A threonine near the start of the target, a putative bacterial gamma-glutamylcyclotransferase, lay between a helix and the tail of a 70-residue minibinder, offering both its side chain and its backbone. The structures and binding changes described here were all computed, and none was measured.

Target sequence: MENVFSYGTLQDPVIQQKLIGRTSKGAKASLNGFRREEIKIDNSIYWILVPDKNTIEKITGQVFEITTAELKAFDDYEGKEYKRSFVELNTGEAAWVYHQ

Starting binder: QPNIDAVNLSPSEKTEIKSLLREIKELEAGEMSPDDREEVQEKYLRILKILKANGQEDLMDYYLEKMPKN

The predicted pose of the binder on its target:
């Protein structure tokens, strides 16, 4: 099982049902040490998380427990514009997060 | 663009989706603020909910590719 922290549309039950054929009950969580930033790539604008240890910003979202196969479906959805890294949430839990 | 009038949906659902798509187009035509981007996300999610309720899986795939994901 993998933990995924989402601050975006992966939190939505309709999106999860479409991508993995079920909904995972999320738990509220937050992440420090990142700020949200707008970036332009190939004439498209999207939100990214940027590591910033001086930020006071708290990124709120949910953590979901999913299978390794389901994580691949999330990877395909987020696309090549987002990468994932292991991070420590404010709860002390480690989770994957999609960012830059 | 998909032809919403040709999709198996109720008349009121077709009207709602067309209105949401027009609002999305208007928001995306200008310079989008962070609030505008969130509004676009919410409108796409509403479209997807209607499509899911009507079994329109292929059309859902189309809009999943277009929507802002984060």
């Amino acid at each position: 099982m993998e933990n995924v922290f989402s601050y975006g549309t992966l939190q939505d039950p309709v999106i999860q049902q479409k991508l993995i054929g079920r909904t995972s009950k999320g738990a509220k969580a937050s992440l420090n040490g990142f700020r949200r930033e707008e970036i332009k790539i190939d004439n498209s604008i999207y939100w990214i998380l940027v590591p910033d240890k001086n930020t006071i910003e708290k990124i709120t979202g949910q953590v979901f427990e999913i299978t390794t196969a389901e994580l691949k479906a999330f990877d395909d959805y987020e696309g090549k514009e987002y990468k994932r890294s292991f991070v420590e949430l404010n709860t002390g839990e480690a989770a994957w997060v999609y960012h830059q | 663009q998909p032809n919403i009038d040709a999709v198996n949906l109720s008349p009121s659902e077709k009207t709602e989706i067309k209105s949401l798509l027009r609002e999305i187009k208007e928001l995306e035509a200008g310079e989008m603020s962070p609030d505008d981007r969130e509004e676009v996300q919410e409108k796409y999610l509403r479209i997807l909910k209607i499509l899911k309720a009507n079994g329109q899986e292929d059309l859902m795939d189309y809009y999943l590719e277009k929507m802002p994901k984060n």

That threonine, T9, was hydrogen-bonded to binder K69 in the tail. The binder's second helix ran from target W47 and I45, past T9, to V14, I15 and Q17, while its third helix gathered around target K18. All edits were made in the binder, each set on the best design so far, initially the starting one.

I'd call the mutant with K49M, M60D, D61E and M67K a heavy loser for predicted binding. It had no reliable pose. Binder M60 and M67 had rested on target K18 and T9, so putting charges there may have spoiled nonpolar packing.

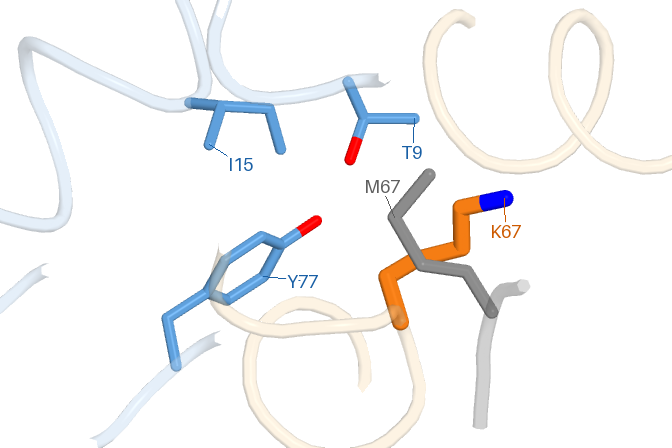
M67K near target T9, I15 and Y77, with the mutant laid onto the earlier pose (old side chain gray, new orange, target blue). Only one of the repeated predictions is pictured each time, with dashes for its possible hydrogen bonds; the text counts only contacts that most of the models share.

The R37H, Q41E, E57D mutant was a drop, predicted to bind far worse. The original residues had touched the target's I45–W47 strand, T9 and K18, respectively. With no dependable placement, the damage could not be traced to any one site.

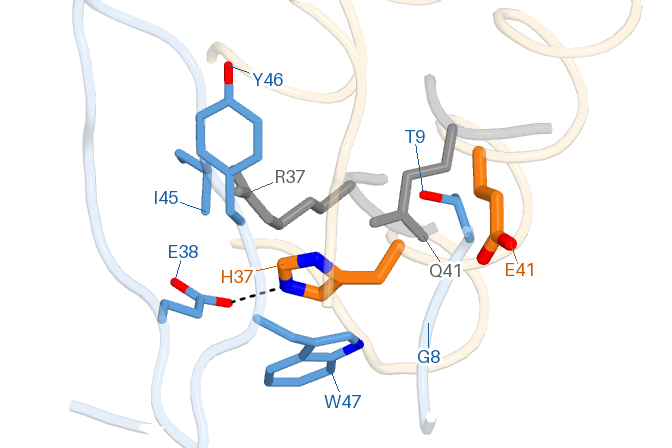
R37H and Q41E by target T9, E38 and I45–W47.

Between the best design so far and the M32Y, K69Q mutant, the former was by far the better predicted binder. The mutant found no settled position. Binder M32 had lacked a steady contact, whereas K69 had bonded to target T9 and lain against Y77, a ring that may suit lysine's long side chain.

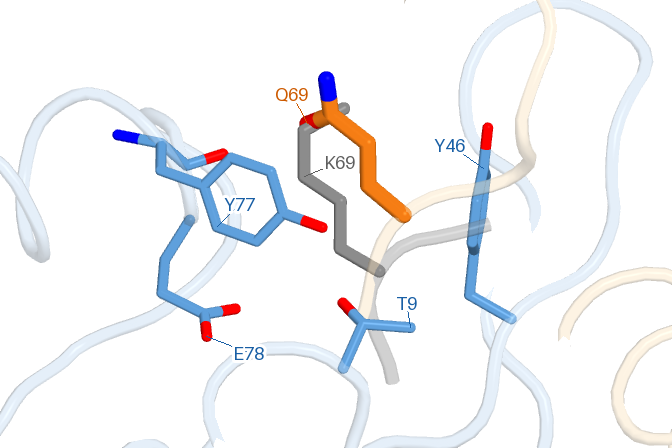
K69Q among target T9, Y46, Y77 and E78.

I'd count R37W, K69Q and N70L as a large loss in modelled binding. No trustworthy pose emerged. Leucine could not replace the side-chain hydrogen bond from binder N70 to target E78, one possible cost among several.

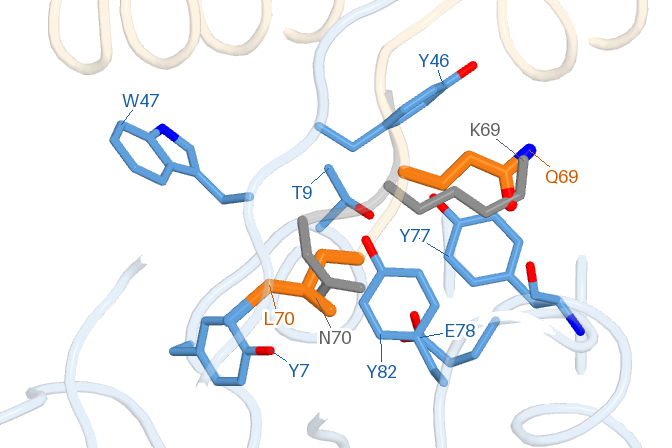
N70L and K69Q near target Y7, T9, Y77, E78 and Y82.

The L45F, L64K, K69E mutant was one to discard, with much weaker predicted binding. Its placement was uncertain. Binder L64 had packed against target K18, so lysine there may have been repelled, as may a glutamate at 69 near target E78.

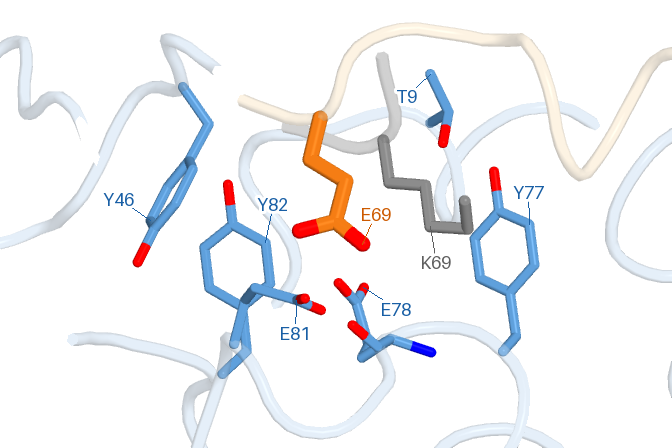
K69E near target T9, Y77 and E78, with the mutant overlaid on the earlier pose.

Against the P34E, R37K mutant, the best design so far was expected to bind much better. Both original residues had leaned on target W47, and R37 had also bonded to the target's I45 backbone. Losing the flat proline and guanidinium groups may have hurt, but the mutant gave no firm pose to check.

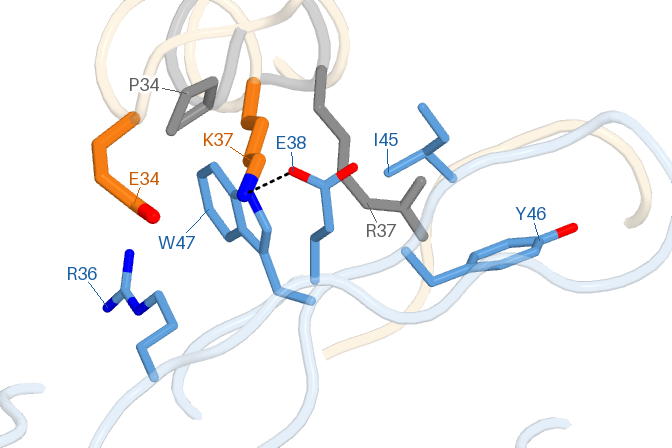
P34E and R37K beside target E38 and I45–W47.

I'd rate P34A with N70F a major setback for predicted binding. The complex was again poorly defined. Alanine offered target W47 less surface, and phenylalanine, though a plausible neighbour for target Y7 and Y82, had no polar group for E78.

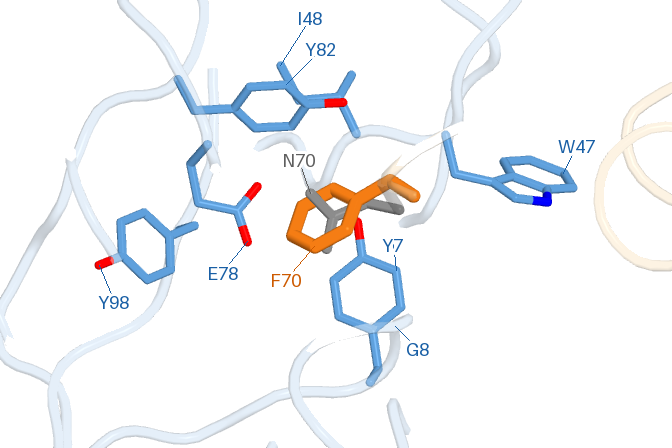
N70F among target Y7, E78 and Y82.

The E28Q, R37H, E57D mutant was a drop, with weaker computed binding. Binder H37 lay along target I45–W47 without arginine's hydrogen bond, and Q28 only grazed the target. The shorter D57 lost the salt bridge to target K18, which binder M60 also left. These losses may have outweighed new packing between binder P68 and target Y46.

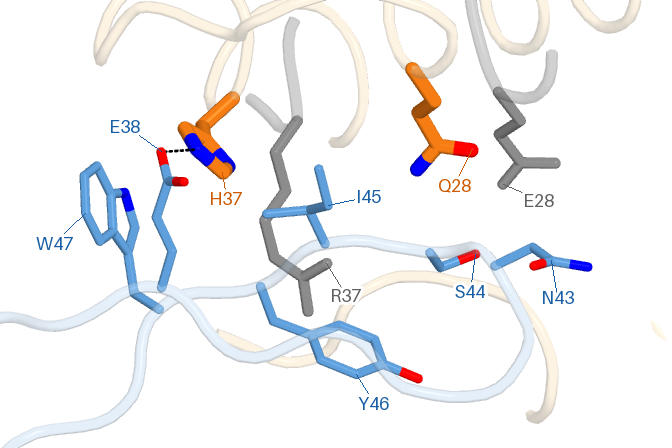
R37H and E28Q along target N43–W47.

Of the best design so far and the L45F, E57M mutant, the former bound far better in the prediction. The mutant could not be placed with confidence. Phenylalanine may have crowded leucine's spot against target D12 and I15, and methionine had no charge to pair with target K18.

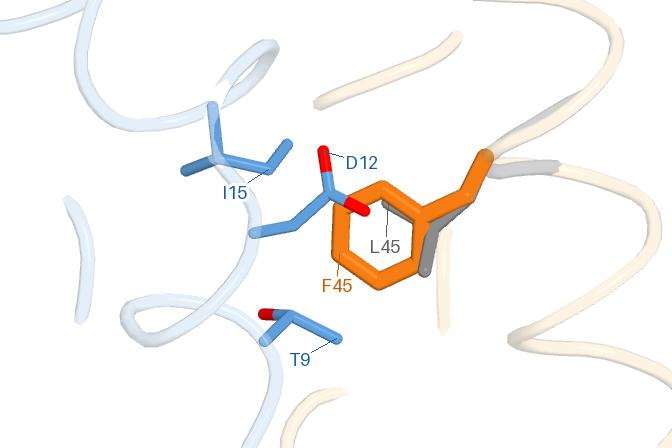
L45F near target T9, D12 and I15, with the mutant overlaid on the earlier pose.

I'd call K52F with E57D a winner for predicted binding, and both edits were carried forward. Binder K52 had touched target Q17, and the phenyl ring covered V14 as well, while binder M67 gained target I15. D57 only brushed target K18, so added nonpolar packing seemed the likelier source of the gain.

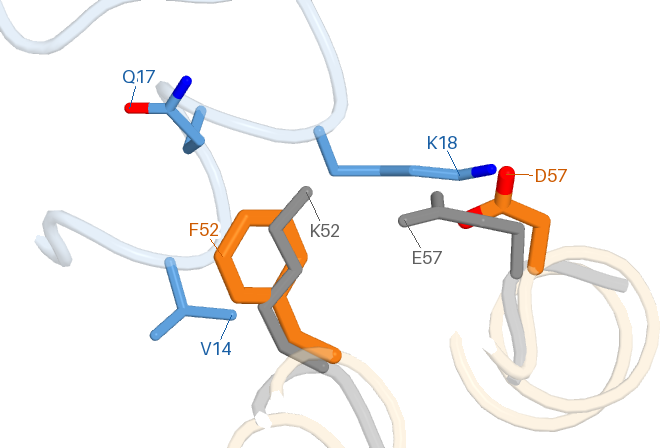
K52F and E57D facing target V14, Q17 and K18.

The V40I, L48Y mutant was a discard, predicted to bind far worse. Binder position 40 had no steady contact before or after. Leucine at 48 had skimmed target V14 and I15, whereas tyrosine pressed on V14 and K18. Binder M60 lost target K18, but other contacts formed, and the contacts did not explain so large a fall.

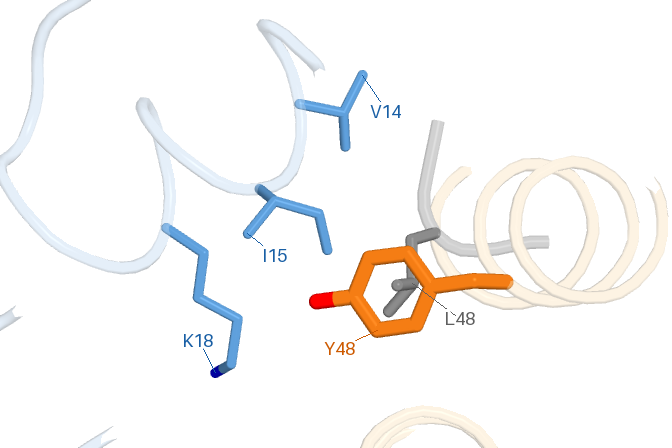
L48Y beside target V14, I15 and K18.

Compared with the M32A, M60R, D61E mutant, the best design so far was much the stronger predicted binder. No credible pose was found. Arginine replaced a methionine that had flanked target K18, possibly setting like charges together, and the salt-bridging acid at 61 grew longer.

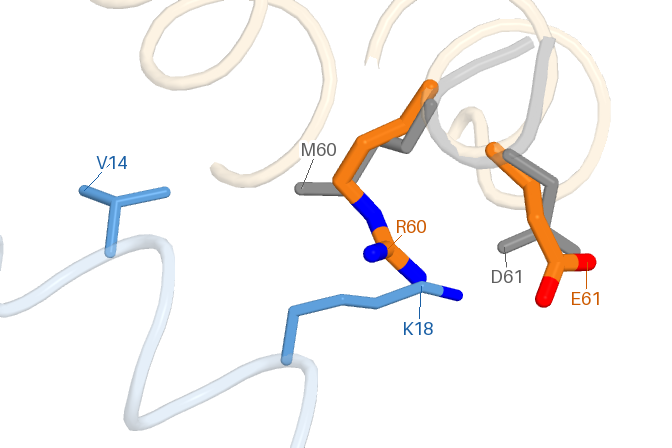
M60R and D61E near target V14 and K18, with the mutant overlaid on the earlier pose.

I'd call E31D with K69R a loser for modelled binding. Neither acid at 31 was listed as a steady partner of the target at this step. Binder R69 kept the bonds to target T9 and the packing on Y77, and added a bond to the Y77 backbone, so the contacts left the decline unexplained.

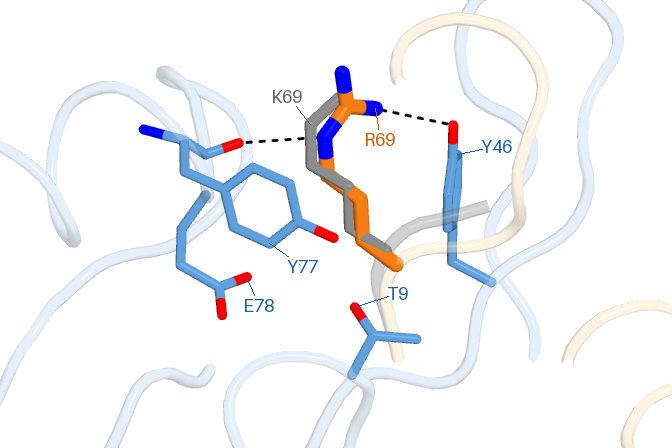
K69R among target T9, Y46, Y77 and E78.

The L48V, D57T mutant was a keeper, predicted to bind better, and became the best design so far. Both positions touched the target only lightly before and after. Binder K49 gained a salt bridge to target D12 and F52 reached target K18, while binder P34 and R37 left target W47 and R37 lost its bond to I45. The benefit may have come from a shift in seating.

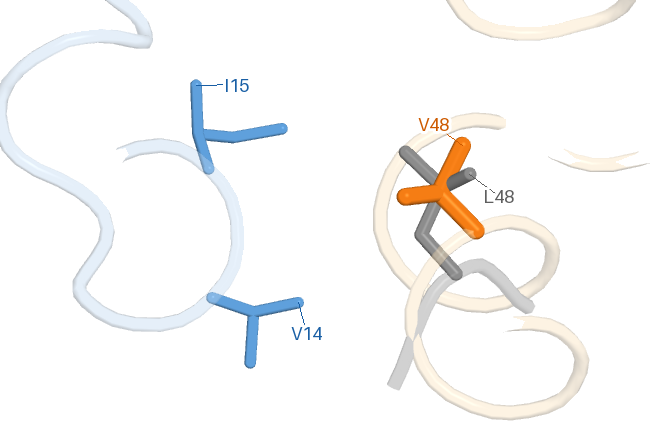
L48V beside target V14 and I15.

Between the best design so far and the E28Q, R37H, Q41E, V48Y mutant, the mutant was the better predicted binder, and its edits were kept. Binder Q28, whose amide could donate a hydrogen bond, engaged target S44 and the I45 backbone. H37 traded arginine's bond to target Y82 for one to E38 and packed against W47. E41 spread from target T9 to G8, and Y48 covered target V14 and I15, although binder F52 left those parts of the helix at V14 and Q17. All of these new residues had appeared in losing mutants, so their value apparently depended on context.

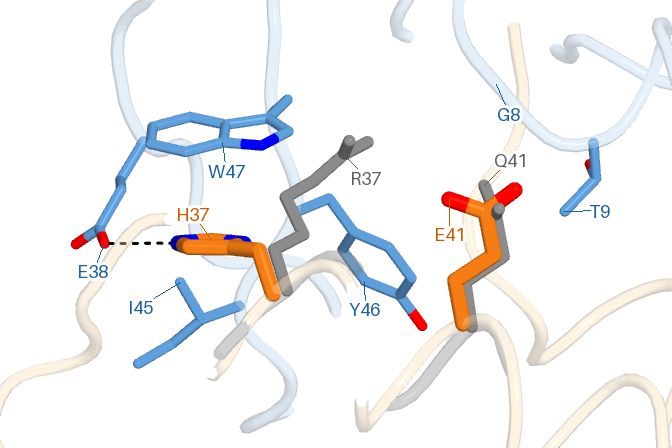
R37H and Q41E by target G8, T9, E38 and W47, with the old binder laid onto the new pose.

I'd count P11G, T57D and M67G as a gain in predicted binding, and all were retained. Binder position 11 stayed out of the interface, while D57 formed a salt bridge to target K18 where threonine had held no steady contact. Glycine gave up methionine's packing on target T9 and I15, perhaps letting the tail settle differently. Binder Q28 and H37 engaged the target strand more fully, though K49 lost target D12.

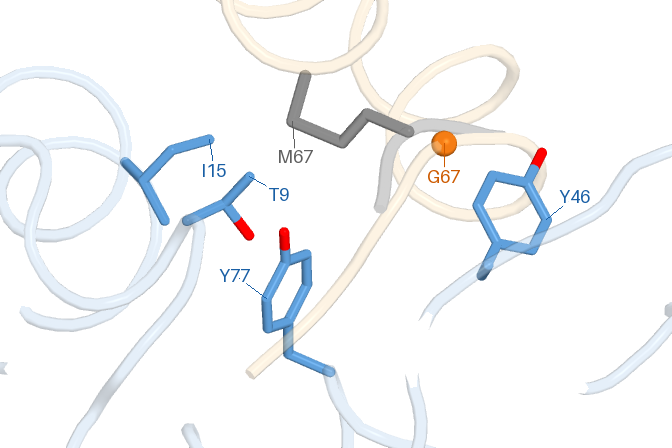
M67G near target T9, I15, Y46 and Y77.

The K49M, P68M mutant was a drop, with far weaker expected binding. It lacked a convincing pose. Binder K49 had only grazed target V14, but P68 had packed against target T9 and Y46 and made backbone bonds to T9 and Y77. Proline's rigidity may have held the tail in shape.

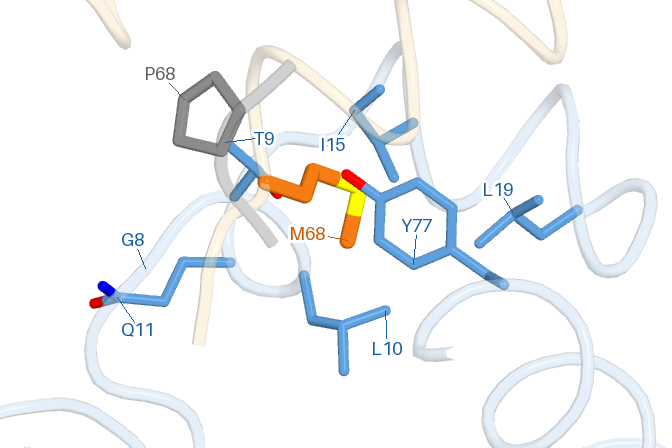
P68M near target T9, I15 and Y77, with the mutant overlaid on the earlier pose.

The best design overall was the one completed by P11G, T57D and M67G, with a confidently modelled interface and far better predicted binding than the start. It also carried E28Q, R37H, Q41E, L48Y and K52F.

Final binder: QPNIDAVNLSGSEKTEIKSLLREIKELQAGEMSPDDHEEVEEKYLRIYKILFANGQDDLMDYYLEKGPKN

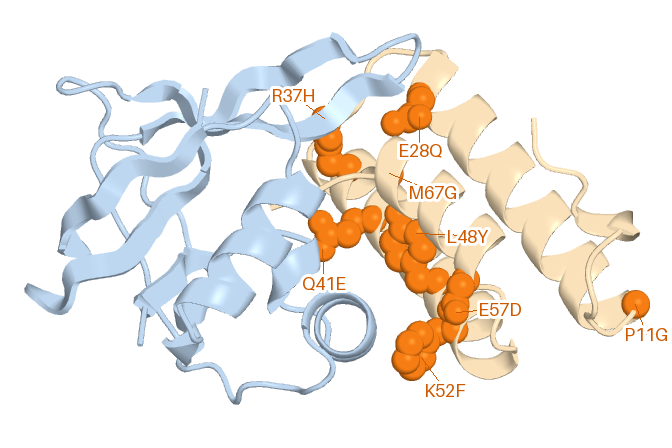
The final complex, with the target pale blue, the binder pale orange and side chains changed from the start as orange spheres.

Edits always came in groups, so single-position preferences remained inferences. The predictions favored a binder tail of P68, K69 and N70, hydrogen-bonded to target S6–T9 and E78 and packed against its tyrosines. Along target E38 and S44–W47, they favored side chains able to both pack and hydrogen-bond, such as binder Q28 and H37, in company with E41 at target G8 and T9. Target V14 and I15 suited aromatic rings at binder 52 and, in the right setting, 48, with leucine at 45 nearby. Target K18 suited acids at binder 57 and 61 and nonpolar chains at 60 and 64, though its salt bridge to 57 was dispensable. The changes to avoid were those seen only in mutants predicted to bind worse, notably replacing binder P68, K69 or N70, enlarging L45, or putting charge at 60 or 64.